The target is a DUF6894 domain-containing protein from Methylobacterium, or possibly one domain of it. The binding site spans several strands, their adjoining loops and nearby helices.

Target sequence: MPVERYRFHCTDGEHAVIDRTGRWVRNPELIWSHAERVAREVMDSCGSQLDWSEWIVDIHDSKGRRAGMLNFTDVRDERQAA

The binder is an antibody Fv, starting from this design: VH: EVQLVESGGGLVKPGGSLKLSCTASGFTSSIYYMSWVRQTPEKRLEWVAFINLIDGSTYYPDTVKGRFTISRDNAENTLYLQMSSLKSEDTAIYYCAREKNIRYFYWGLGTTLTVSS VL: DIQMTQSPSSLSASLGGRVTITCKASQDIRKNLAWYQHKPGKGPRLLIHYASKLQPGIPSRFSGSGSGRDYSFSISNLEPEDVATYYCLQQLYGYSFGAGTKLELK

A model of the two together, with the target as the first chain:
Amino acid sequence: MPVERYRFHCTDGEHAVIDRTGRWVRNPELIWSHAERVAREVMDSCGSQLDWSEWIVDIHDSKGRRAGMLNFTDVRDERQAA
Amino acid sequence: EVQLVESGGGLVKPGGSLKLSCTASGFTSSIYYMSWVRQTPEKRLEWVAFINLIDGSTYYPDTVKGRFTISRDNAENTLYLQMSSLKSEDTAIYYCAREKNIRYFYWGLGTTLTVSS
Amino acid sequence: DIQMTQSPSSLSASLGGRVTITCKASQDIRKNLAWYQHKPGKGPRLLIHYASKLQPGIPSRFSGSGSGRDYSFSISNLEPEDVATYYCLQQLYGYSFGAGTKLELK
């Protein structure tokens, strides 16, 4: 499988955290675990008690197409899952 | 209130060119995706152009690639679709669409293109 | 490209009845599936996003379900204003619409 750069932008439609660096991914299934990590990092950085109900991780492939979407509300705390 | 108004449709002969416009109002930010979608006479909806307003990337299905170009002007409230080498199968109602975080997909009323001899 | 197979192409049903429309994707779309209502002279209207989440302002008689490749949309207690064409849309890898289902009342 070819390695492809994905972008993991976060947005509620009015505000955005733009992924200007991207992440090279060999196995496309790993984009979901990366998206979960990105969402947790944004919430941790900006305040986990803020209202994140409209926020998503909007995943783009190297051609700018949507390759995935993850609702922040569907992200689980890894400590709780472990 | 979000409003999208398409214009520029008309009658064109095969092989011709036409430029569609879409004017958007009621948005406070340009951090979104915009696209052109068409409804064929058979009532099928087909996506024909996409622009990622975050990074400027564009994407087209194979049916129109090389013939259609999506762009926007510097004011960022107007979206264009430049169409060339038009074919009879390009006859459709063309809608401008704007997506806000997948949940909010706004559509215009459409502008009609007819490609006929 | 992801192919969306929507069925049936048309339905005829009685007022107060129930109809079900299905869409099958050519690959797993992870619930990135929306249902739209389209009436002549108007832009399409979003009813359901993320397979099952009802858009605000849409009556609860509209519902959706599904995961993976297989998705369903239902209207219960059919009303005259439900006469329209209905489309599924996948938004995971670009945009792919189903062929549409025209709903008519008997």

H: and L: mark heavy- and light-chain residues, numbered sequentially along each chain, and unprefixed residues belong to the target. Each candidate is built on and compared with the reference, the best design so far. All structures and effects on binding are computed estimates, untested by experiment.

## Candidate 1

H:Tyr33 hydrogen-bonds to Asp58 and His60, H:Asn101 to the backbone of Asp12 and Glu54, and H:Arg103 forms a salt bridge with Glu54. How do H:Tyr33→Arg, H:Asn101→Glu and H:Arg103→Gly affect predicted binding strength?

It decreases, and no reliable pose emerges. Adding an acid beside Asp12 and Glu54 while removing a positive charge plausibly hurts.

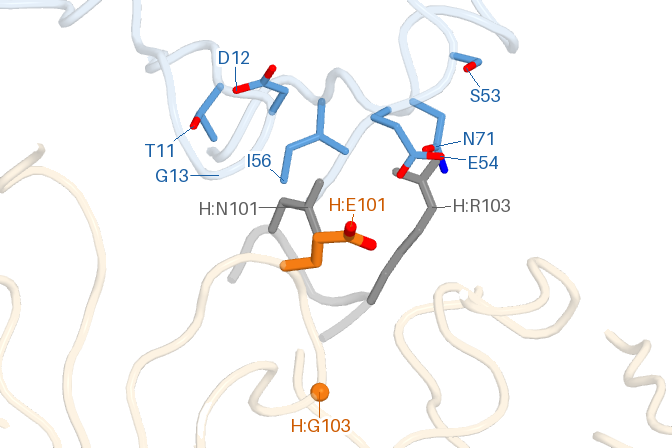
H:Asn101→Glu and H:Arg103→Gly near Asp12 and Glu54, with old side chains gray, new ones orange and target residues blue. Here and below, any dashes link polar atoms that lie close in one sampled model; the text goes by what most predictions agree on, which may be fewer bonds.

## Candidate 2

H:Leu53 has no steady contact, H:Lys100 pairs with Glu14, and H:Ile102 rests against Ile56 and Met69. Is it true that H:Leu53→Ser, H:Lys100→Arg and H:Ile102→Gly would impair recognition?

No, recognition is predicted to improve, and this becomes the reference. H:Ser53 stays out of contact, H:Arg100 keeps the salt bridge, and H:Gly102 only grazes the target. Elsewhere, L:Asn32 gains a hydrogen bond to the Met69 backbone and L:Tyr50 one to Asp74. Less bulk in CDR-H3 may let the light chain settle closer, though no mutation is tested alone.

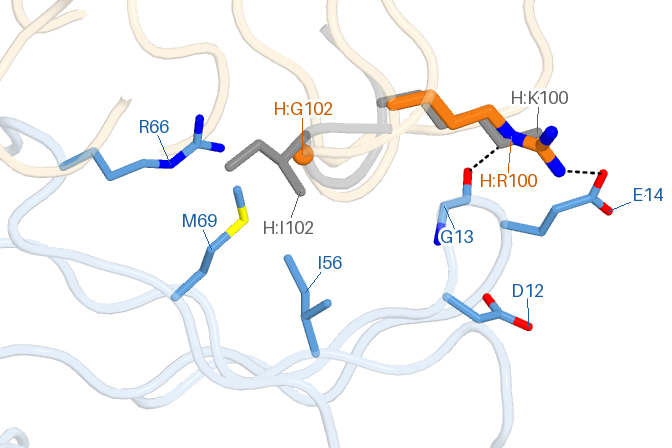
H:Lys100→Arg and H:Ile102→Gly near Glu14, Ile56 and Met69.

## Candidate 3

H:Ile31 lies against Thr11 and Ala16, while H:Arg100 touches Gly13 and pairs with Glu14. Should a design with H:Ile31→Asn and H:Arg100→Lys be prioritized?

No, predicted binding falls. Both new residues merely brush the target, and H:Arg103 loses its salt bridge to Glu54. Polar asparagine probably covers the Thr11 and Ala16 patch less well than isoleucine.

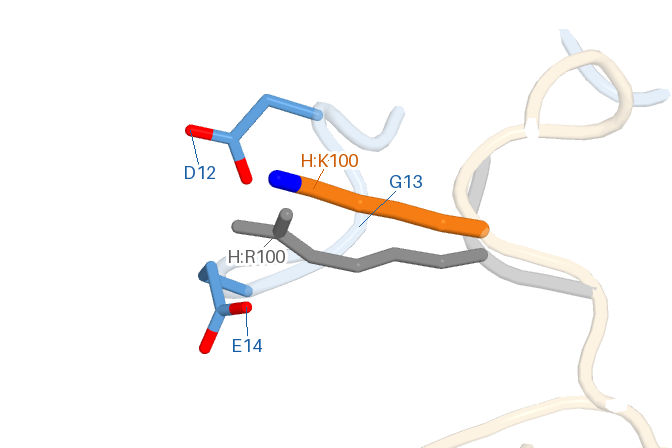
H:Arg100→Lys beside Asp12, Gly13 and Glu14.

## Candidate 4

H:Ser29 hydrogen-bonds to the Gly13 backbone, H:Arg100 pairs with Glu14, and H:Gly102 skims Ile56, Arg66 and Met69. Is the variant with H:Ser29→Thr, H:Arg100→Tyr and H:Gly102→Ile a downgrade?

Yes, it is a predicted downgrade. H:Tyr100 touches Gly13 without a salt bridge, H:Thr29 loses the hydrogen bond, and H:Asn101 lets go of Asp12. H:Ile102 regains Met69, but that apparently cannot repay the lost polar contacts.

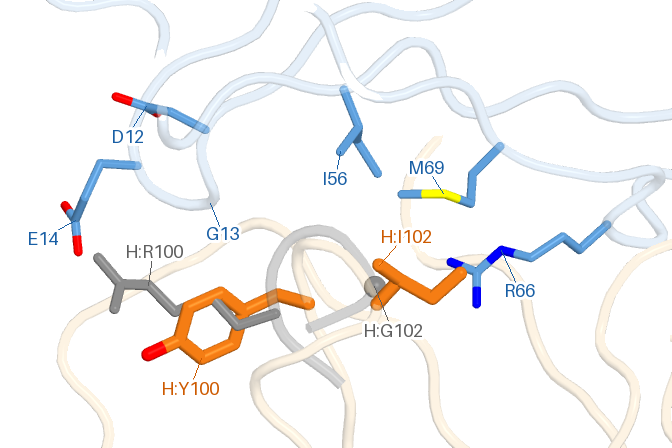
H:Arg100→Tyr and H:Gly102→Ile near Gly13, Glu14 and Met69.

## Candidate 5

H:Tyr33 contacts Asp58, His60 and Arg66, H:Arg100 pairs with Glu14, and L:Tyr93 lies along Arg65 and Ala67. With H:Tyr33→Asp, H:Arg100→Tyr and L:Tyr93→Ser, is binding better, worse or the same?

It is predicted to be far worse, and the model cannot place the antibody with confidence. Two contacting rings disappear, and the new aspartate may be repelled by Asp58.

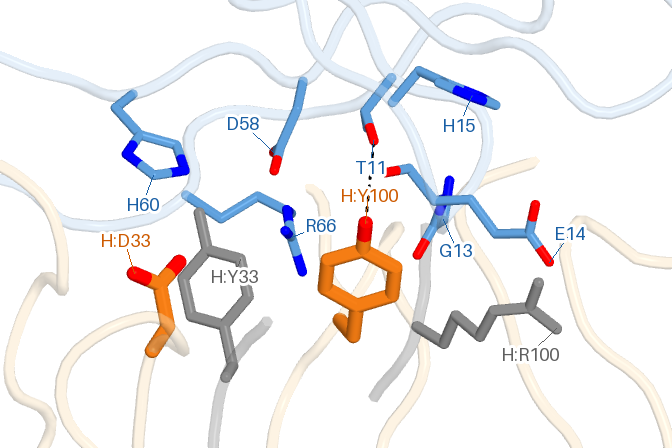
H:Arg100→Tyr and H:Tyr33→Asp near Glu14, Asp58 and His60.

## Candidate 6

H:Asn52 hydrogen-bonds to His60, H:Ile54 touches His9, and H:Arg103 engages Ser53, Glu54 and Asn71. After H:Asn52→Ile, H:Ile54→Phe and H:Arg103→Leu, does binding go down?

Yes, in the model it does. H:Ile52 meets His60 without a hydrogen bond, H:Phe54 covers His9 and Ile18, and H:Leu103 finds no steady partner. H:Arg100 switches from Glu14 to Glu54, suggesting that Glu54 attracts whichever positive charge is available.

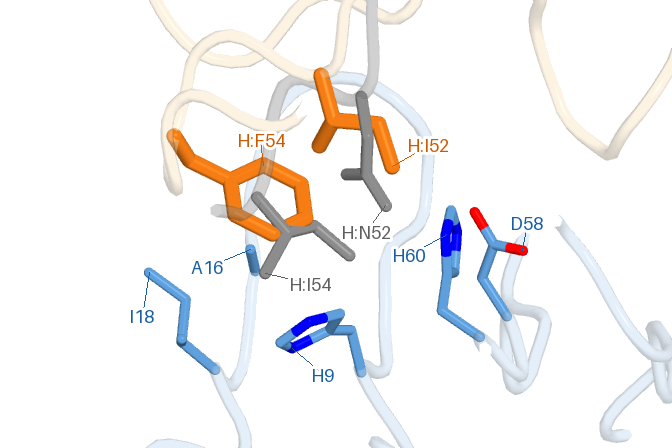
H:Ile54→Phe and H:Asn52→Ile near His9, Ile18 and His60, with the old binder laid onto the new pose.

## Candidate 7

H:Ser29 bonds to the Gly13 backbone, and H:Gly102 makes only glancing contacts. What do H:Ser29→Phe and H:Gly102→Ile do to predicted binding strength?

It drops sharply, leaving no trustworthy pose. H:Ile102 allows a pose in candidate 4, so the bulky ring at H:29, or the combination, may be the obstacle.

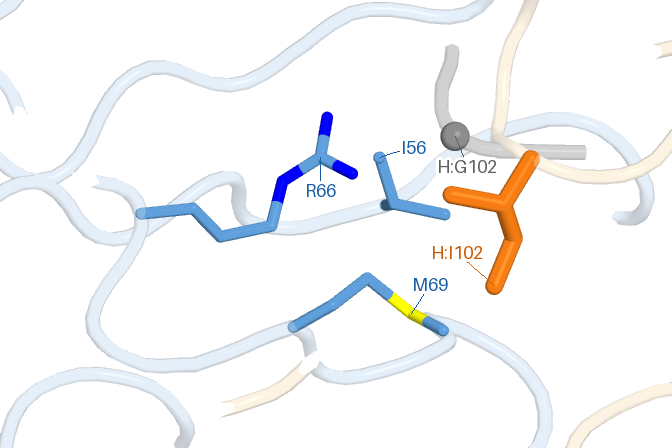
H:Gly102→Ile beside Ile56, Arg66 and Met69.

## Candidate 8

H:Ser29 hydrogen-bonds to the Gly13 backbone, and L:Tyr95 to Arg66. Would H:Ser29→Asp and L:Tyr95→Phe impair recognition?

No, modelled recognition improves, and both mutations enter the reference. Each gives up its hydrogen bond, while H:Ser30 gains one to the Glu14 backbone and L:Asn32 settles against Met69. L:Leu92 gains packing against Gly68 but loses its backbone bond there and its contact with Trp32. These exchanges do not clearly explain the gain.

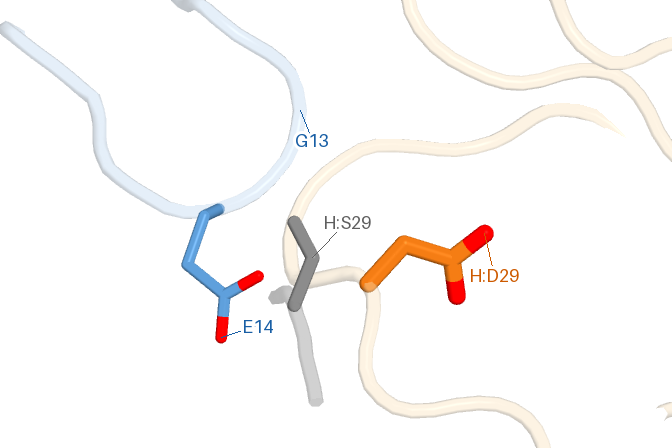
H:Ser29→Asp beside Gly13 and Glu14.

## Candidate 9

H:Ile31 covers Thr11 and Ala16, L:Lys53 hydrogen-bonds to Thr73, and L:Phe95 has no steady contact. Does the combination of H:Ile31→Ser, L:Lys53→Arg and L:Phe95→Tyr deserve priority?

No, binding is expected to fall. L:Arg53 keeps the Thr73 bond, but L:Tyr95 does not recover Arg66, and H:Ser31 hardly reaches the target. As in candidate 3, losing nonpolar surface at H:31 is a likely cost.

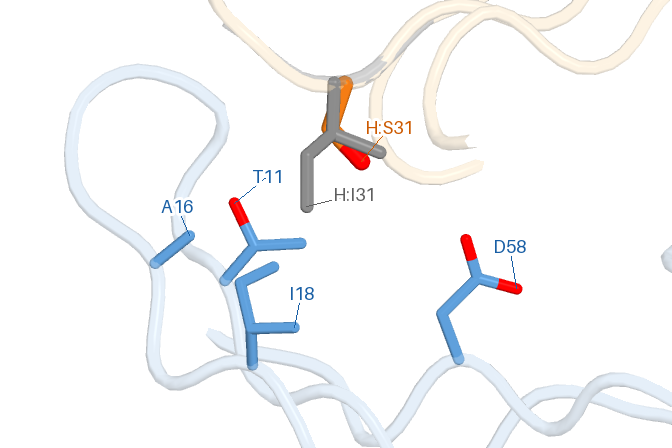
H:Ile31→Ser near Thr11, Ala16 and Asp58.

## Candidate 10

H:Tyr59 contacts Arg65, while H:Glu99 and H:Arg103 form salt bridges with Arg66 and Glu54, respectively. Should H:Tyr59→Gln, H:Glu99→Trp and H:Arg103→Leu count as a downgrade?

Yes, a large predicted one, with no dependable pose. Replacing both charged residues with hydrophobic ones probably leaves the target's charges poorly matched.

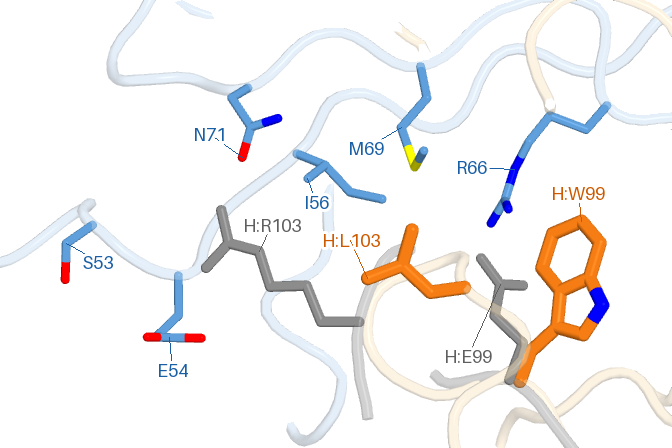
H:Arg103→Leu and H:Glu99→Trp near Glu54 and Arg66, with the variant laid onto the earlier design's pose.

## Candidate 11

H:Gly102 scarcely touches the target, while L:Tyr93 lies against Arg65 and Ala67 and shares a backbone hydrogen bond with Arg66. Do H:Gly102→Trp and L:Tyr93→Asp make binding better, worse or the same?

The prediction is far worse, although both residues find partners. H:Trp102 spreads over Ile56, Arg66, Gly68 and Met69 and bonds to Asp58, and L:Asp93 pairs with Arg65. However, L:Asn32 and L:Leu92 lose their packing against Met69 and Gly68. The large ring may displace the light chain, and losing the tyrosine may add to the cost.

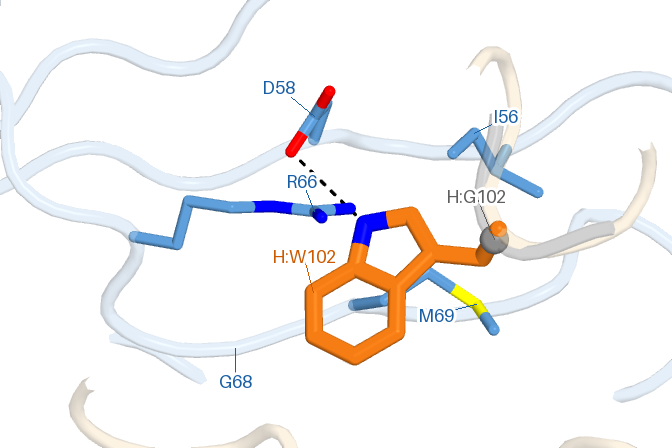
H:Gly102→Trp among Ile56, Asp58, Arg66, Gly68 and Met69.

## Candidate 12

H:Asn101 bonds to the backbone of Asp12 and Glu54, H:Gly102 skims Met69, and L:Tyr50 bonds to Asp74. Does binding go down after H:Asn101→Ser, H:Gly102→Leu and L:Tyr50→Arg?

Yes, predicted binding falls steeply. H:Ser101 retains only Ile56, H:Leu102 meets Arg66 and Met69, and L:Arg50 leaves Asp74 for Trp32 and Met69. The same light-chain packing vanishes as in candidate 11, again suggesting crowding at H:102.

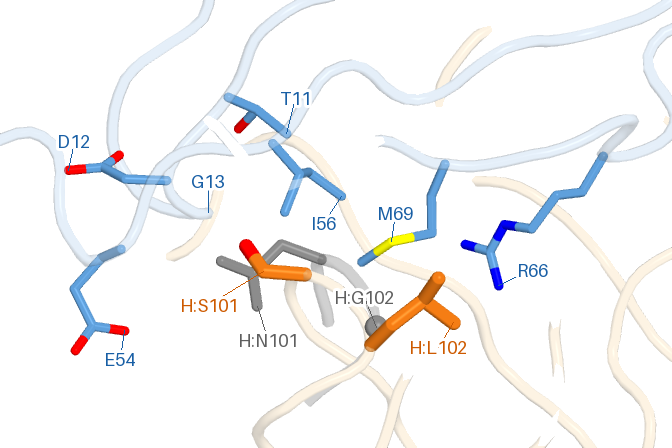
H:Asn101→Ser and H:Gly102→Leu near Asp12, Glu54, Ile56 and Met69.

## Candidate 13

H:Asn52 bonds to the Gly64 backbone, H:Arg100 now rests only on Gly13, and L:Tyr93 lines Arg65 to Ala67. How does predicted binding strength respond to H:Asn52→Leu, H:Arg100→Tyr and L:Tyr93→Thr?

It decreases greatly. H:Tyr100 keeps Gly13, but H:Leu52 contacts His60 with no hydrogen bond, L:Thr93 only brushes Arg66, and H:Tyr33 loses Asp58. The hold on the Asp58 to Ala67 stretch seems to loosen from several sides.

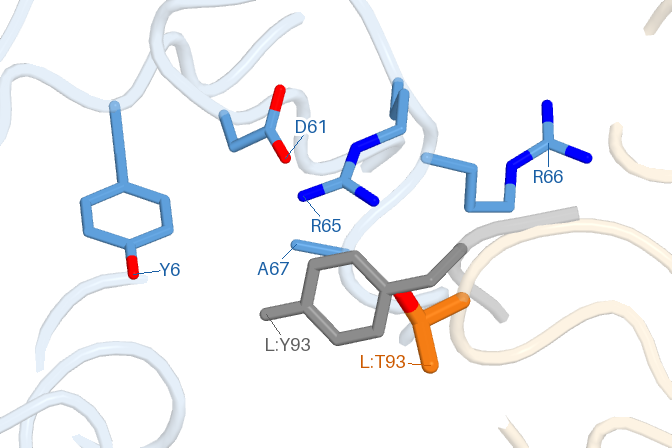
L:Tyr93→Thr beside Arg65, Arg66 and Ala67.

## Candidate 14

H:Ser57 touches Gly64, H:Asn101 links Asp12 and Glu54, and L:Tyr93 covers Arg65 and Ala67. Is it true that H:Ser57→Ala, H:Asn101→Ser and L:Tyr93→Lys would impair recognition?

True, according to the model. H:Ala57 keeps Gly64, H:Ser101 bonds to the backbone of Asp12 and Gly13 but not Glu54, and L:Lys93 holds Arg65 only through a backbone hydrogen bond. Serine is probably too short to bridge the two loops, and lysine lacks tyrosine's flat packing surface.

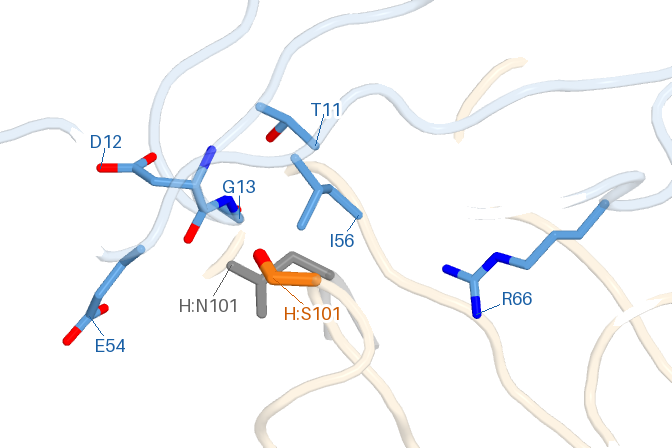
H:Asn101→Ser near Asp12, Gly13 and Glu54.

## Candidate 15

H:Arg100 rests on Gly13, and H:Arg103 pairs with Glu54 while bonding to Asn71 and the Ser53 backbone. Are H:Arg100→Gly and H:Arg103→Lys worth prioritizing?

No, computed binding falls. H:Lys103 preserves the salt bridge but neither hydrogen bond, and H:Gly100 makes only faint contact. Arginine's broad, charged head may suit both positions better.

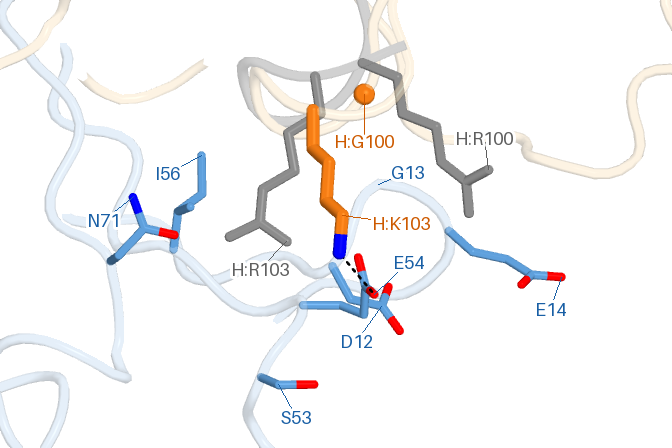
H:Arg103→Lys and H:Arg100→Gly near Gly13, Ser53, Glu54 and Asn71.

## Candidate 16

L:Lys53 bonds to Thr73, L:Leu92 touches Arg66 and Gly68, and L:Gly94 has no steady contact. Is the variant with L:Lys53→Arg, L:Leu92→Ile and L:Gly94→Glu a downgrade from the reference?

No, it is a predicted upgrade and becomes the reference. L:Glu94 forms a salt bridge with Arg65, L:Ile92 meets Trp32, and L:Arg53 bonds to the Ser53 backbone, while H:Arg103 gives up its bonds to Ser53 and Asn71. The new charge pair plausibly helps because it leaves L:Tyr93 in place, but the three contributions cannot be separated.

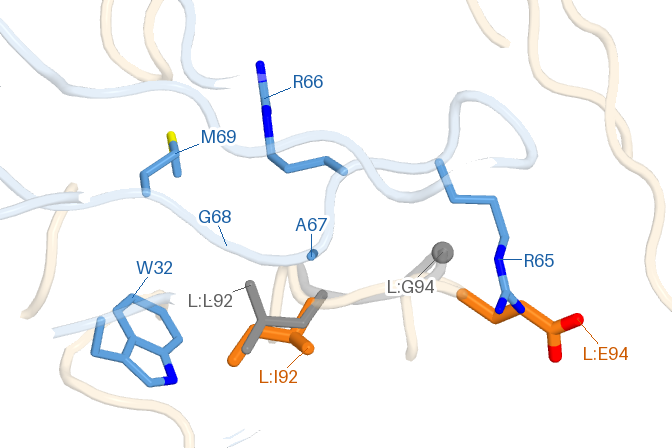
L:Leu92→Ile and L:Gly94→Glu near Trp32, Arg65 and Gly68.

## What does this target want from a binder?

The best design overall is candidate 16, which also carries the mutations of candidates 2 and 8. It is predicted to bind far better than the start, with a moderately confident interface.

Final sequence: VH: EVQLVESGGGLVKPGGSLKLSCTASGFTDSIYYMSWVRQTPEKRLEWVAFINSIDGSTYYPDTVKGRFTISRDNAENTLYLQMSSLKSEDTAIYYCARERNGRYFYWGLGTTLTVSS VL: DIQMTQSPSSLSASLGGRVTITCKASQDIRKNLAWYQHKPGKGPRLLIHYASRLQPGIPSRFSGSGSGRDYSFSISNLEPEDVATYYCLQQIYEFSFGAGTKLELK

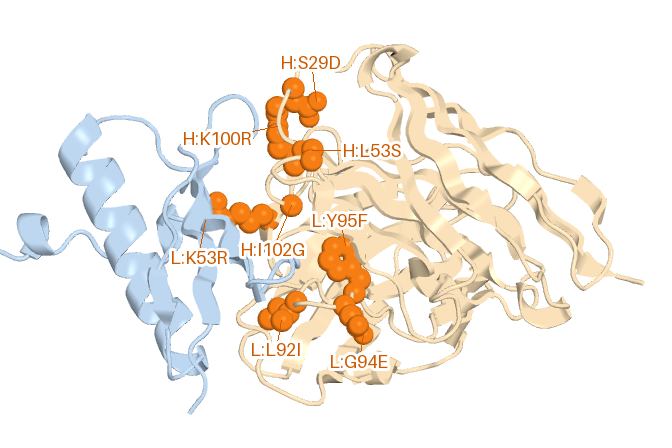
The final complex, with the target pale blue, the binder pale orange and side chains that differ from the start as orange spheres.

Since mutations always come in groups, preferences at single positions are inferences. The predictions favor matched charges: H:Arg103 for Glu54, H:Glu99 for Arg66, L:Glu94 for Arg65 and L:Lys31 for Asp74. They favor tyrosines that both pack and hydrogen-bond, with H:Tyr33 at Asp58 and His60, L:Tyr50 at Asn71 and Asp74, and L:Tyr93 along Arg65 to Ala67. Asparagines at H:52, H:101 and L:32 satisfy exposed target backbone, H:Arg100 covers Gly13, and isoleucines at H:31, H:54 and L:92 supply nonpolar contact with Ala16, His9 and Trp32.

The predictions also favor glycine at H:102, apparently leaving room for the light chain near Gly68 and Met69. They argue against bulk there, acids facing Asp58 or Glu54, small polar residues at H:31, and trading away the tyrosines or CDR-H3 charges, even when the replacement makes contacts of its own.